Nanobody substitutions against a PadR family regulator

A lysine juts from a strand of the target, beside a hydrophobic patch on two helices rimmed with glutamates. The target is a PadR family transcriptional regulator from Thermoprotei, possibly just one domain of it, and the binder is a nanobody. Nothing here was measured: all structures and binding effects are computational predictions.

Target sequence: MAYQRLVKKMTIENLWMYILRLLVEKPMYGGEIIQALRERFGIKSAAVTIYVVLYRMEREGLIKKVKEDKKRGKRDGRAYYKPTIKGIKTLEQGLEFIKSTYMKLQVGEKDVNEIQR

Starting nanobody: QVKLEESGGGSVQTGGSLRLTCAASGRTYMVAGYGWFRQAPGKEREFVSGIRVKSGSTGYADSVKGRFTISRDNAKNTVDLQMNSLKPEDTAIYYCAATWYGGDDWDEDDFAYWGQGTQVTVSS

Predicted starting complex, target first:
């Protein structure tokens, strides 16, 4: 079904956008990310899928592990992530693409880019 | 993109004051914090002061505490750095920067958007 295929493409196949959006708010570990994806975005995904996506995002340079937090006083054994500059700029590109696509599909000639030339 | 434009730089004598202003435009609704950084000749760029958009919480480098005050005007979308009791060691290029990251620290690596910089020169 076309709509269900769109939802999958926009969510499960592009989790990196939602994960980055969460991580700009605060550092999170994998369990927090899984819970927040469900609670904030209604995205249900297997834990192993999320860890594979996190691994890929780290290798792509979109996120990095947080250095030990002195405020906590001890390590809890969890890997916390935060976005990189590349990650933030990549998220901005994704949001701009979605906005531009929405504007084109809604009413094409109301795109302000042509008016502002 | 977030565009940042600094103004208010210039030359003053030791003990003088300057007010820097950073005008932010573009997609500023996602910005979680603004910062001022500076770089003196031959030195690494260093944090000076920062302000969080949502909480209004501020931070200062130890070297400027009590002398510099950061403030933000939501309506004008500007961030000001009031610099009092200026010293020759405050001579540097001052950069306005913005971050989407809402963490508690002022790590330069978290700032994705930077202004061109404005020169501040403090003479004896």
């Amino acid at each position: 079904m076309a709509y269900q295929r769109l939802v999958k493409k926009m969510t499960i196949e592009n989790l990196w956008m939602y994960i980055l959006r969460l991580l700009v708010e605060k550092p999170m570990y994998g369990g927090e990310i899984i819970q927040a994806l469900r609670e904030r975005f209604g995205i249900k995904s297997a834990a192993v899928t999320i860890y594979v996506v996190l691994y890929r995002m780290e290798r792509e340079g979109l996120i990095k592990k947080v250095k030990e937090d002195k405020k906590r006083g001890k390590r809890d054994g969890r890997a916390y992530y935060k976005p990189t500059i590349k990650g933030i700029k990549t998220l901005e590109q994704g949001l701009e693409f979605i906005k531009s696509t929405y504007m084109k599909l809604q009413v094409g000639e109301k795109d302000v880019n042509e008016i502002q030339r | 993109q977030v565009k940042l434009e600094e103004s208010g730089g210039g030359s003053v004598q030791t003990g003088g004051s300057l007010r820097l202003t950073c005008a932010a435009s573009g997609r500023t609704y996602m910005v979680a914090g603004y910062g001022w950084f500076r770089q003196a000749p031959g030195k690494e760029r260093e944090f000076v002061s920062g302000i969080r958009v949502k909480s209004g919480s501020t931070g200062y480098a130890d070297s400027v505490k009590g002398r510099f005050t950061i403030s933000r005007d939501n309506a004008k979308n500007t961030v000001d750095l009031q610099m009092n009791s200026l010293k020759p060691e405050d001579t540097a290029i001052y950069y306005c920067a913005a971050t989407w990251y809402g963490g508690d620290d002022w790590d330069e690596d978290d700032f994705a958007y930077w202004g061109q910089g404005t020169q501040v020169t403090v003479s004896s």

Numbering runs sequentially along each chain, without an antibody scheme. Initially, the nanobody's CDR3 loop placed Trp100 and Tyr101 against the target and paired Asp110 with that lysine, Lys82. Its CDR1 loop contributed Arg27 and Met30. Every substitution was made in the nanobody, on the best design so far, and judged against it.

Trp100→His + Gly103→Tyr was predicted to be harmless, with no clear gain. Tryptophan had covered the target's Ile88, Leu91, Glu92 and Leu95, whereas the smaller histidine reached only Ile88. The new tyrosine lay along target residues 24 to 27 and Lys82, hydrogen bonding to the Leu23 backbone. The nanobody shifted, and gains perhaps offset losses. The starting design stayed.

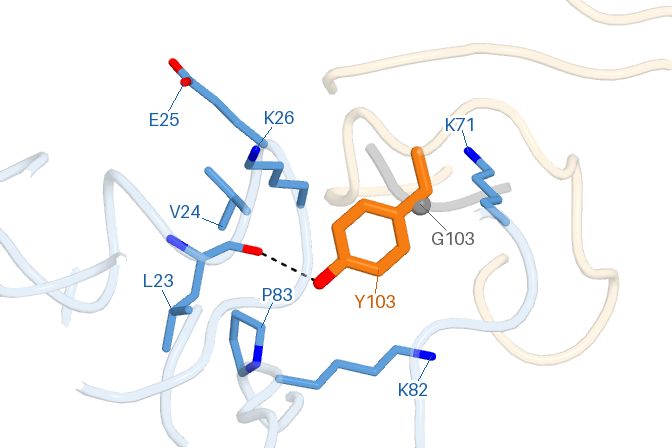
Gly103→Tyr near target Leu23 to Lys26 and Lys82, with the old side chain gray, the new one orange and target residues blue. Each close-up shows one of several predicted models, with close polar atoms joined by dashes; the description keeps to bonds found in a majority of the models.

Asp109→Leu + Asp110→Gly was predicted to be harmful. Asp109 had only brushed the target's Lys64 and Ile85, while Asp110 had held the salt bridge to Lys82. The variant could not be placed reliably, possibly because it removed negative charge facing lysines.

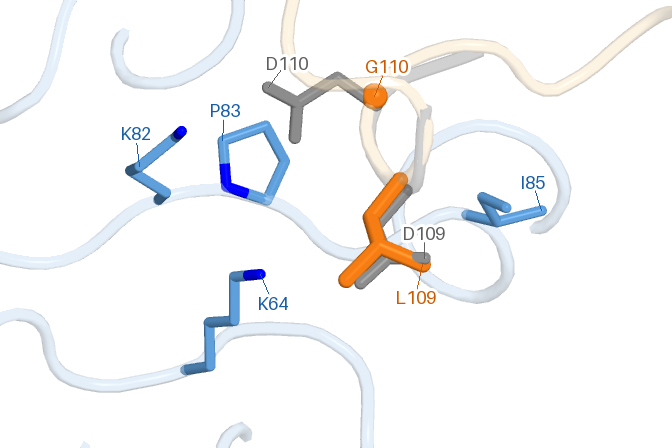
Asp109→Leu and Asp110→Gly near target Lys64, Lys82 and Ile85.

For Tyr101→Thr + Phe111→Ile, the prediction was harmful, and the binding position became uncertain. Tyr101 had nestled among the target's Val24, Pro27, Lys82 and Pro83, while Phe111 only grazed Ile85. The lost tyrosine ring seemed the likelier cause, though the pair could not establish that.

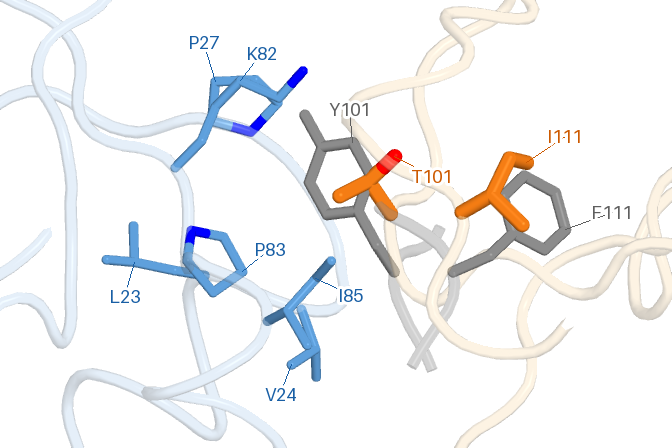
Tyr101→Thr and Phe111→Ile near target Val24, Pro27, Lys82 and Ile85.

Tyr101→Ala alone was predicted to be harmful, again leaving no dependable model of the complex. A methyl group presumably could not fill the space between the target's valine and prolines as the ring had.

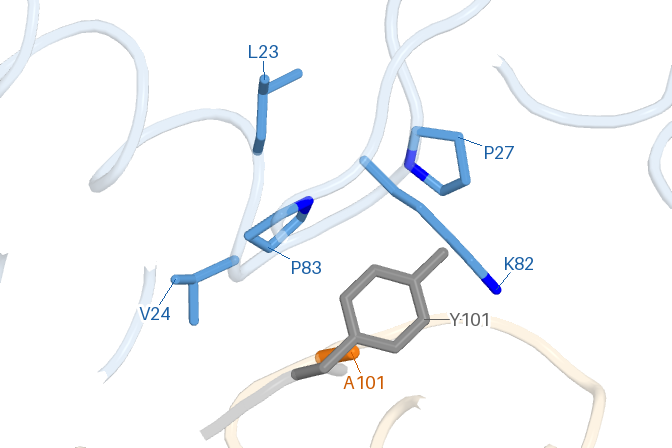
Tyr101→Ala near target Val24, Pro27, Lys82 and Pro83.

Arg27→Lys came out as harmless in the prediction, changing little. Lysine preserved the positive charge and the salt bridge to the target's Glu96, though arginine's packing there was lost, as was Met30's contact with target Arg21. It was not kept.

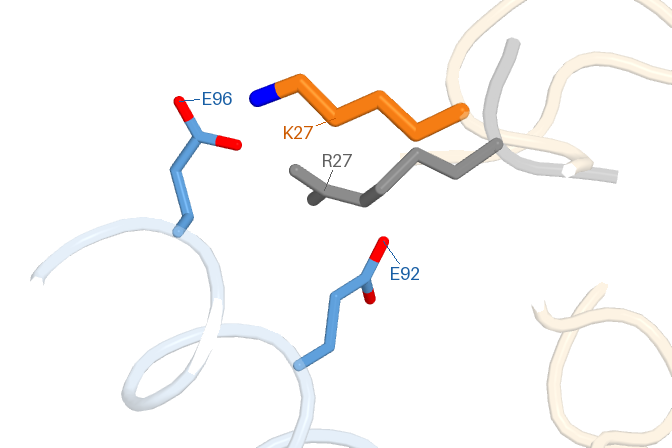
Arg27→Lys near target Glu92 and Glu96.

Arg27→Ser + Asp104→Pro was predicted to be helpful and became the best design so far. Serine gave up the salt bridge and only skimmed the target's Glu92 and Glu96, while the nanobody's Tyr113 gained contact with Ile88. Neither residue at position 104 touched the target consistently. Proline may have stiffened the loop, but the contacts did not settle which substitution mattered.

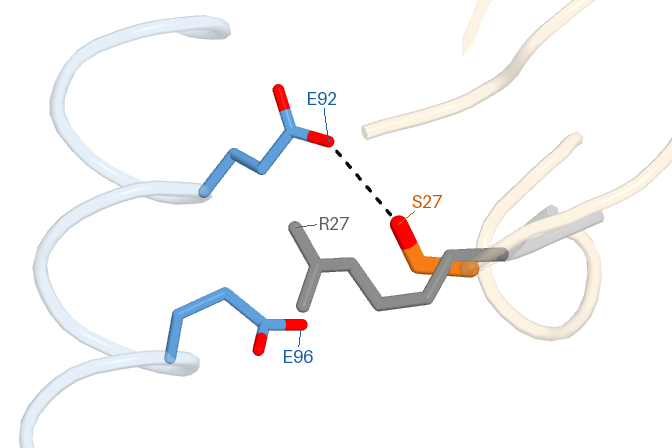
Arg27→Ser near target Glu92 and Glu96.

Asp109→Ile + Ala112→Ser was predicted to be very harmful. Ala112 had rested against the target's Ile85, with Asp109 at its fringe, and the variant found no convincing fit. A polar hydroxyl may suit that greasy surface poorly, or the missing charge may have mattered.

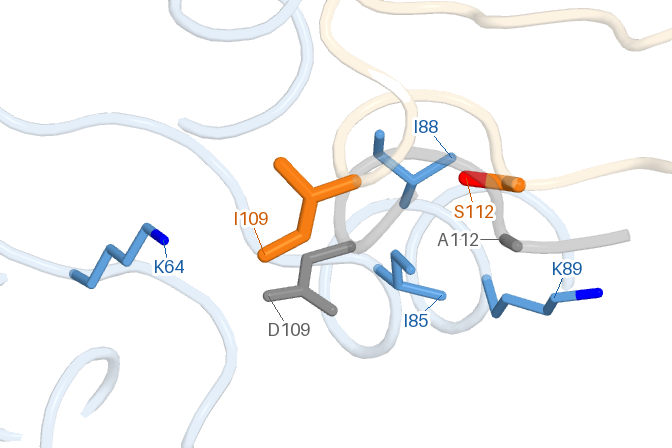
Asp109→Ile and Ala112→Ser near target Lys64, Ile85 and Ile88.

With Ser27→Glu + Phe111→Ile, the predicted effect was strongly harmful, and no trustworthy complex emerged. Both original residues had made only marginal contact. A glutamate could be repelled by the target's Glu92 and Glu96, although Phe111→Ile, present in an earlier harmful pair too, could also be responsible.

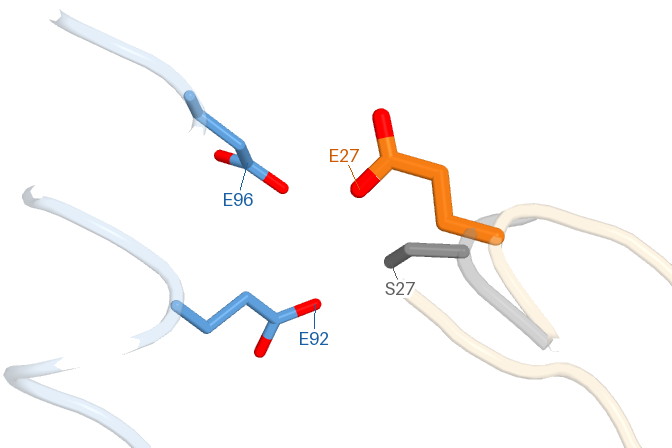
Ser27→Glu near target Glu92 and Glu96.

Asp110→Gly on its own was predicted to be harmful. Its salt bridge to the target's Lys82 vanished, but the nanobody's Asp105 and Asp107 took over, and Asp109 paired with target Lys64. Meanwhile, Ala112 lost its contact with Ile85. Since the charge pairing was replaced, the cost may have come from a floppier loop and poorer packing.

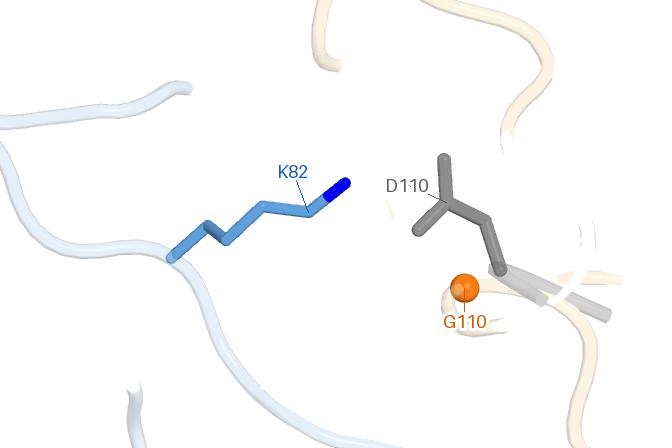
Asp110→Gly near target Lys82.

The prediction for Gly102→Asn was helpful. Asparagine retained glycine's backbone hydrogen bond to the target's Val24 and added side-chain contact with Glu25, apparently extending the interface without disturbing that anchor. This variant became the best design so far.

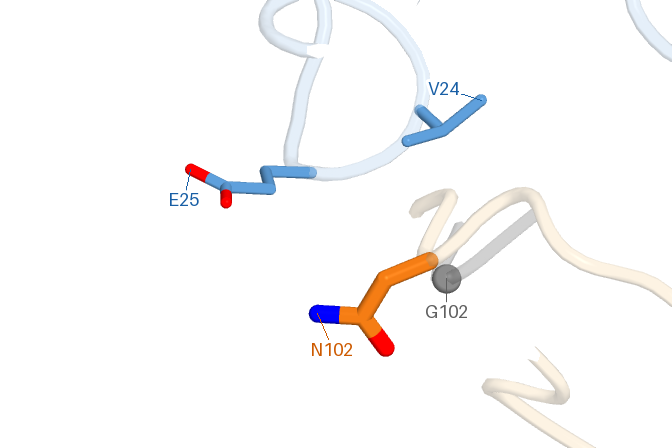
Gly102→Asn near target Val24 and Glu25.

Met30→Phe + Asn102→Lys was predicted to be severely harmful. Phenylalanine lost methionine's contact with the target's Arg21. Lysine kept the Val24 hydrogen bond and the Glu25 contact, but brought a positive charge close to that same arginine. Lost packing, repulsion or both could explain the result.

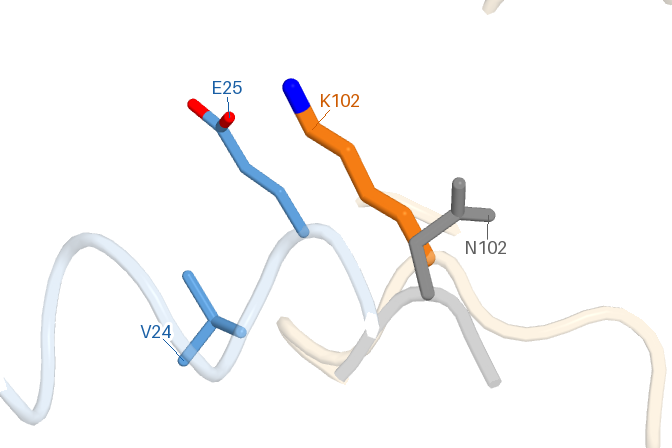
Asn102→Lys near target Val24 and Glu25.

Trp100→Arg + Pro104→Lys gave a very harmful prediction, with the nanobody's placement left in doubt. A charged arginine was probably a poor replacement for the broad ring covering the target's Ile88, Leu91 and Leu95. Pro104 had made no lasting contact, but replacing it may have altered the loop.

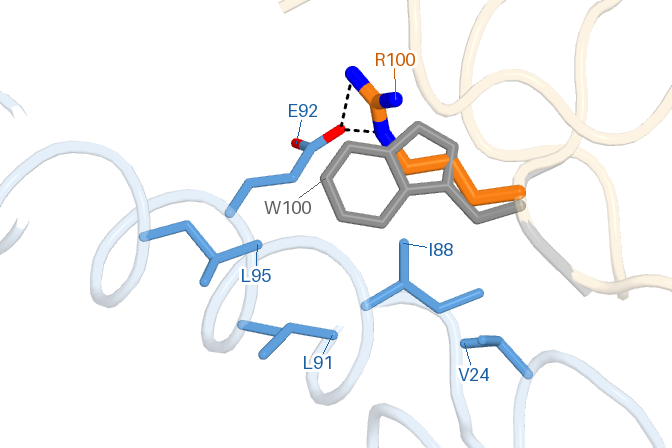
Trp100→Arg near target Ile88, Leu91, Glu92 and Leu95.

Ser27→Thr was predicted to be harmless and essentially neutral. Both small polar residues just grazed the target's Glu92. Farther away, Pro104 met target Arg72, and Asp105 and Asp107 paired with target Lys70, without evident benefit. Serine stayed.

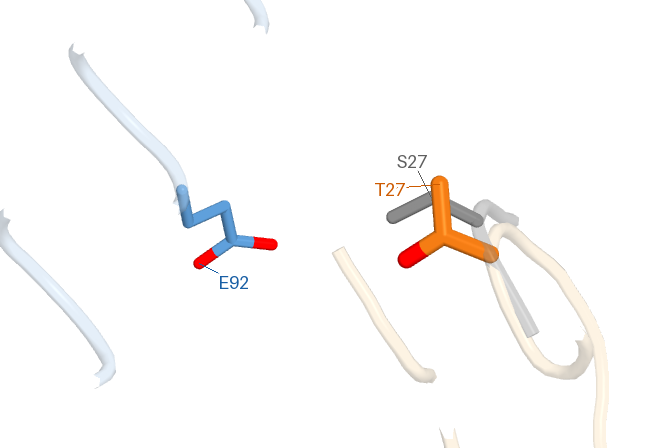
Ser27→Thr near target Glu92.

For Pro104→Tyr + Tyr113→Arg, the predicted outcome was strongly harmful. Tyr113 had lain against the target's Ile88, Lys89 and Glu92 and hydrogen bonded to the glutamate, whereas the variant had no credible binding arrangement. Arginine might pair with Glu92, but would sacrifice the ring and approach Lys89. Losing the proline may also have contributed.

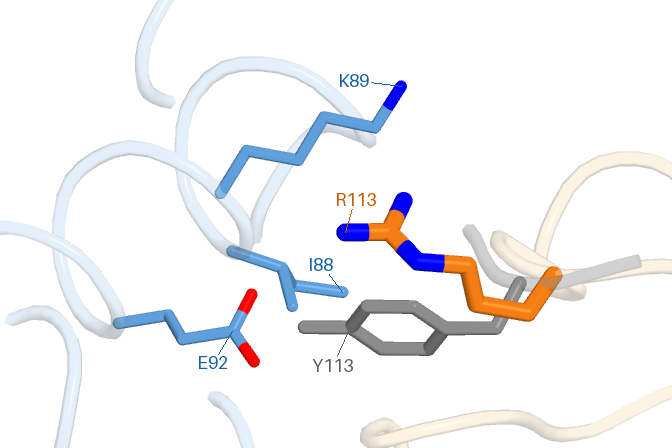
Tyr113→Arg near target Ile88, Lys89 and Glu92.

Trp106→Phe + Asp110→Val was predicted to be helpful and was carried forward. Neither aromatic residue at 106 made steady contact. Valine surrendered the salt bridge and lightly touched the target's Lys82, Pro83, Ile85 and Ile88. Asp105 and Asp107 paired with Lys82 instead, and Pro104 settled against target Pro27. Glycine at 110 had prompted the same handover with a poorer outcome, so valine may support the loop better, though the change at 106 could share the credit.

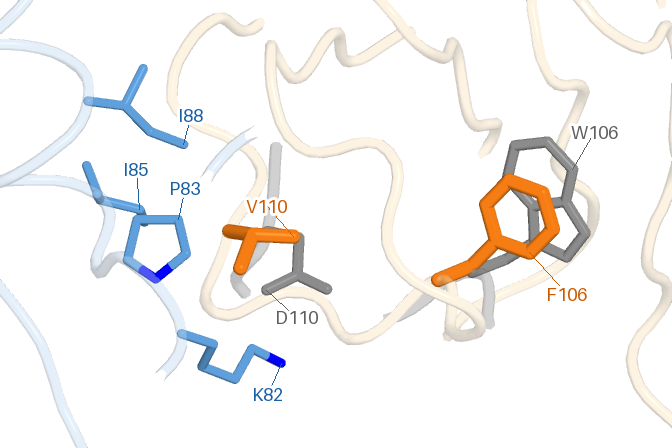
Trp106→Phe and Asp110→Val, with target Lys82, Pro83, Ile85 and Ile88.

Gly103→Leu was predicted to be harmful. Glycine had sat close to the target's Val24, Glu25 and Pro27, but leucine made no consistent contact. Asn102 gained a hydrogen bond to the Glu25 backbone, yet the Pro104 contact with Pro27, the Asp105 bridge to Lys82 and a backbone hydrogen bond from Asp109 to target Ile85 all disappeared. Leucine seemingly rearranged the loop without supplying the contacts tyrosine had made here in an earlier pair.

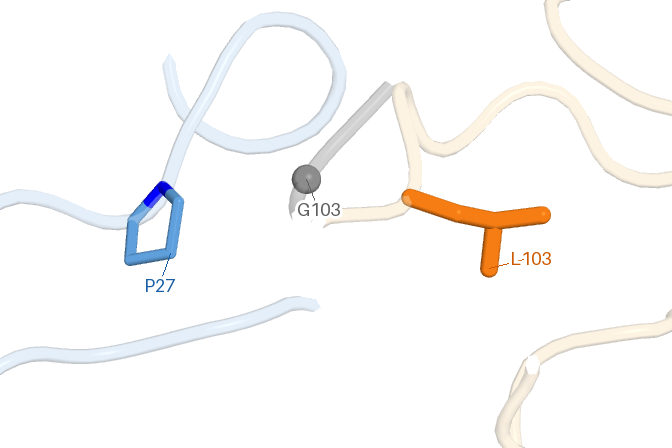
Gly103→Leu near target Pro27.

The best design overall carried Arg27→Ser + Gly102→Asn + Asp104→Pro + Trp106→Phe + Asp110→Val. It was predicted to be a large improvement on the start, with a confidently modelled interface.

Final nanobody: QVKLEESGGGSVQTGGSLRLTCAASGSTYMVAGYGWFRQAPGKEREFVSGIRVKSGSTGYADSVKGRFTISRDNAKNTVDLQMNSLKPEDTAIYYCAATWYNGPDFDEDVFAYWGQGTQVTVSS

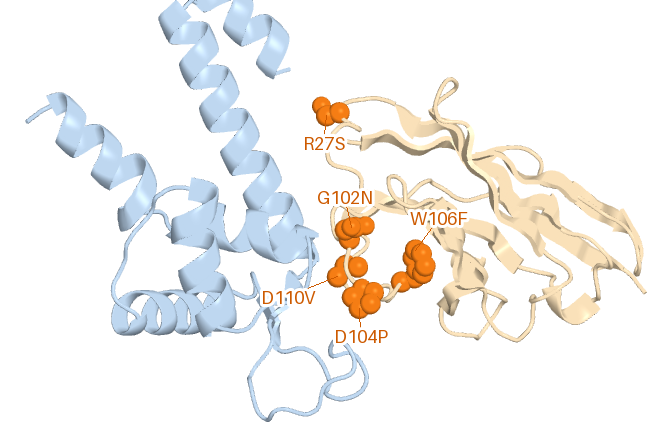
The final complex, with the target pale blue, the nanobody pale orange and side chains differing from the start as orange spheres.

For this target, the predictions favored an aromatic core in CDR3: Trp100 over the target's Ile88, Leu91 and Leu95, Tyr101 between Val24, Pro27, Lys82 and Pro83, and Tyr113 against Ile88 and Glu92. Tyr101 had the most direct support, because it was also replaced alone. Neutral Asn102 suited the target's Val24 and Glu25, Met30 lay against Arg21, and small Ala112 fitted beside Ile88 and Lys89. Acidic side chains at 105, 107 and 109 met the target's Lys82, with Asp109 also reaching Lys64. Proline at 104 and valine at 110 belonged to helpful pairs, and a small polar residue sufficed at 27.

The predictions argued against shrinking Tyr101, leucine at 103 and glycine at 110. Less certainly, because these came in pairs, they disfavored positive charge at 100, 102 or 113, negative charge at 27, and a hydrophobic replacement for Asp109.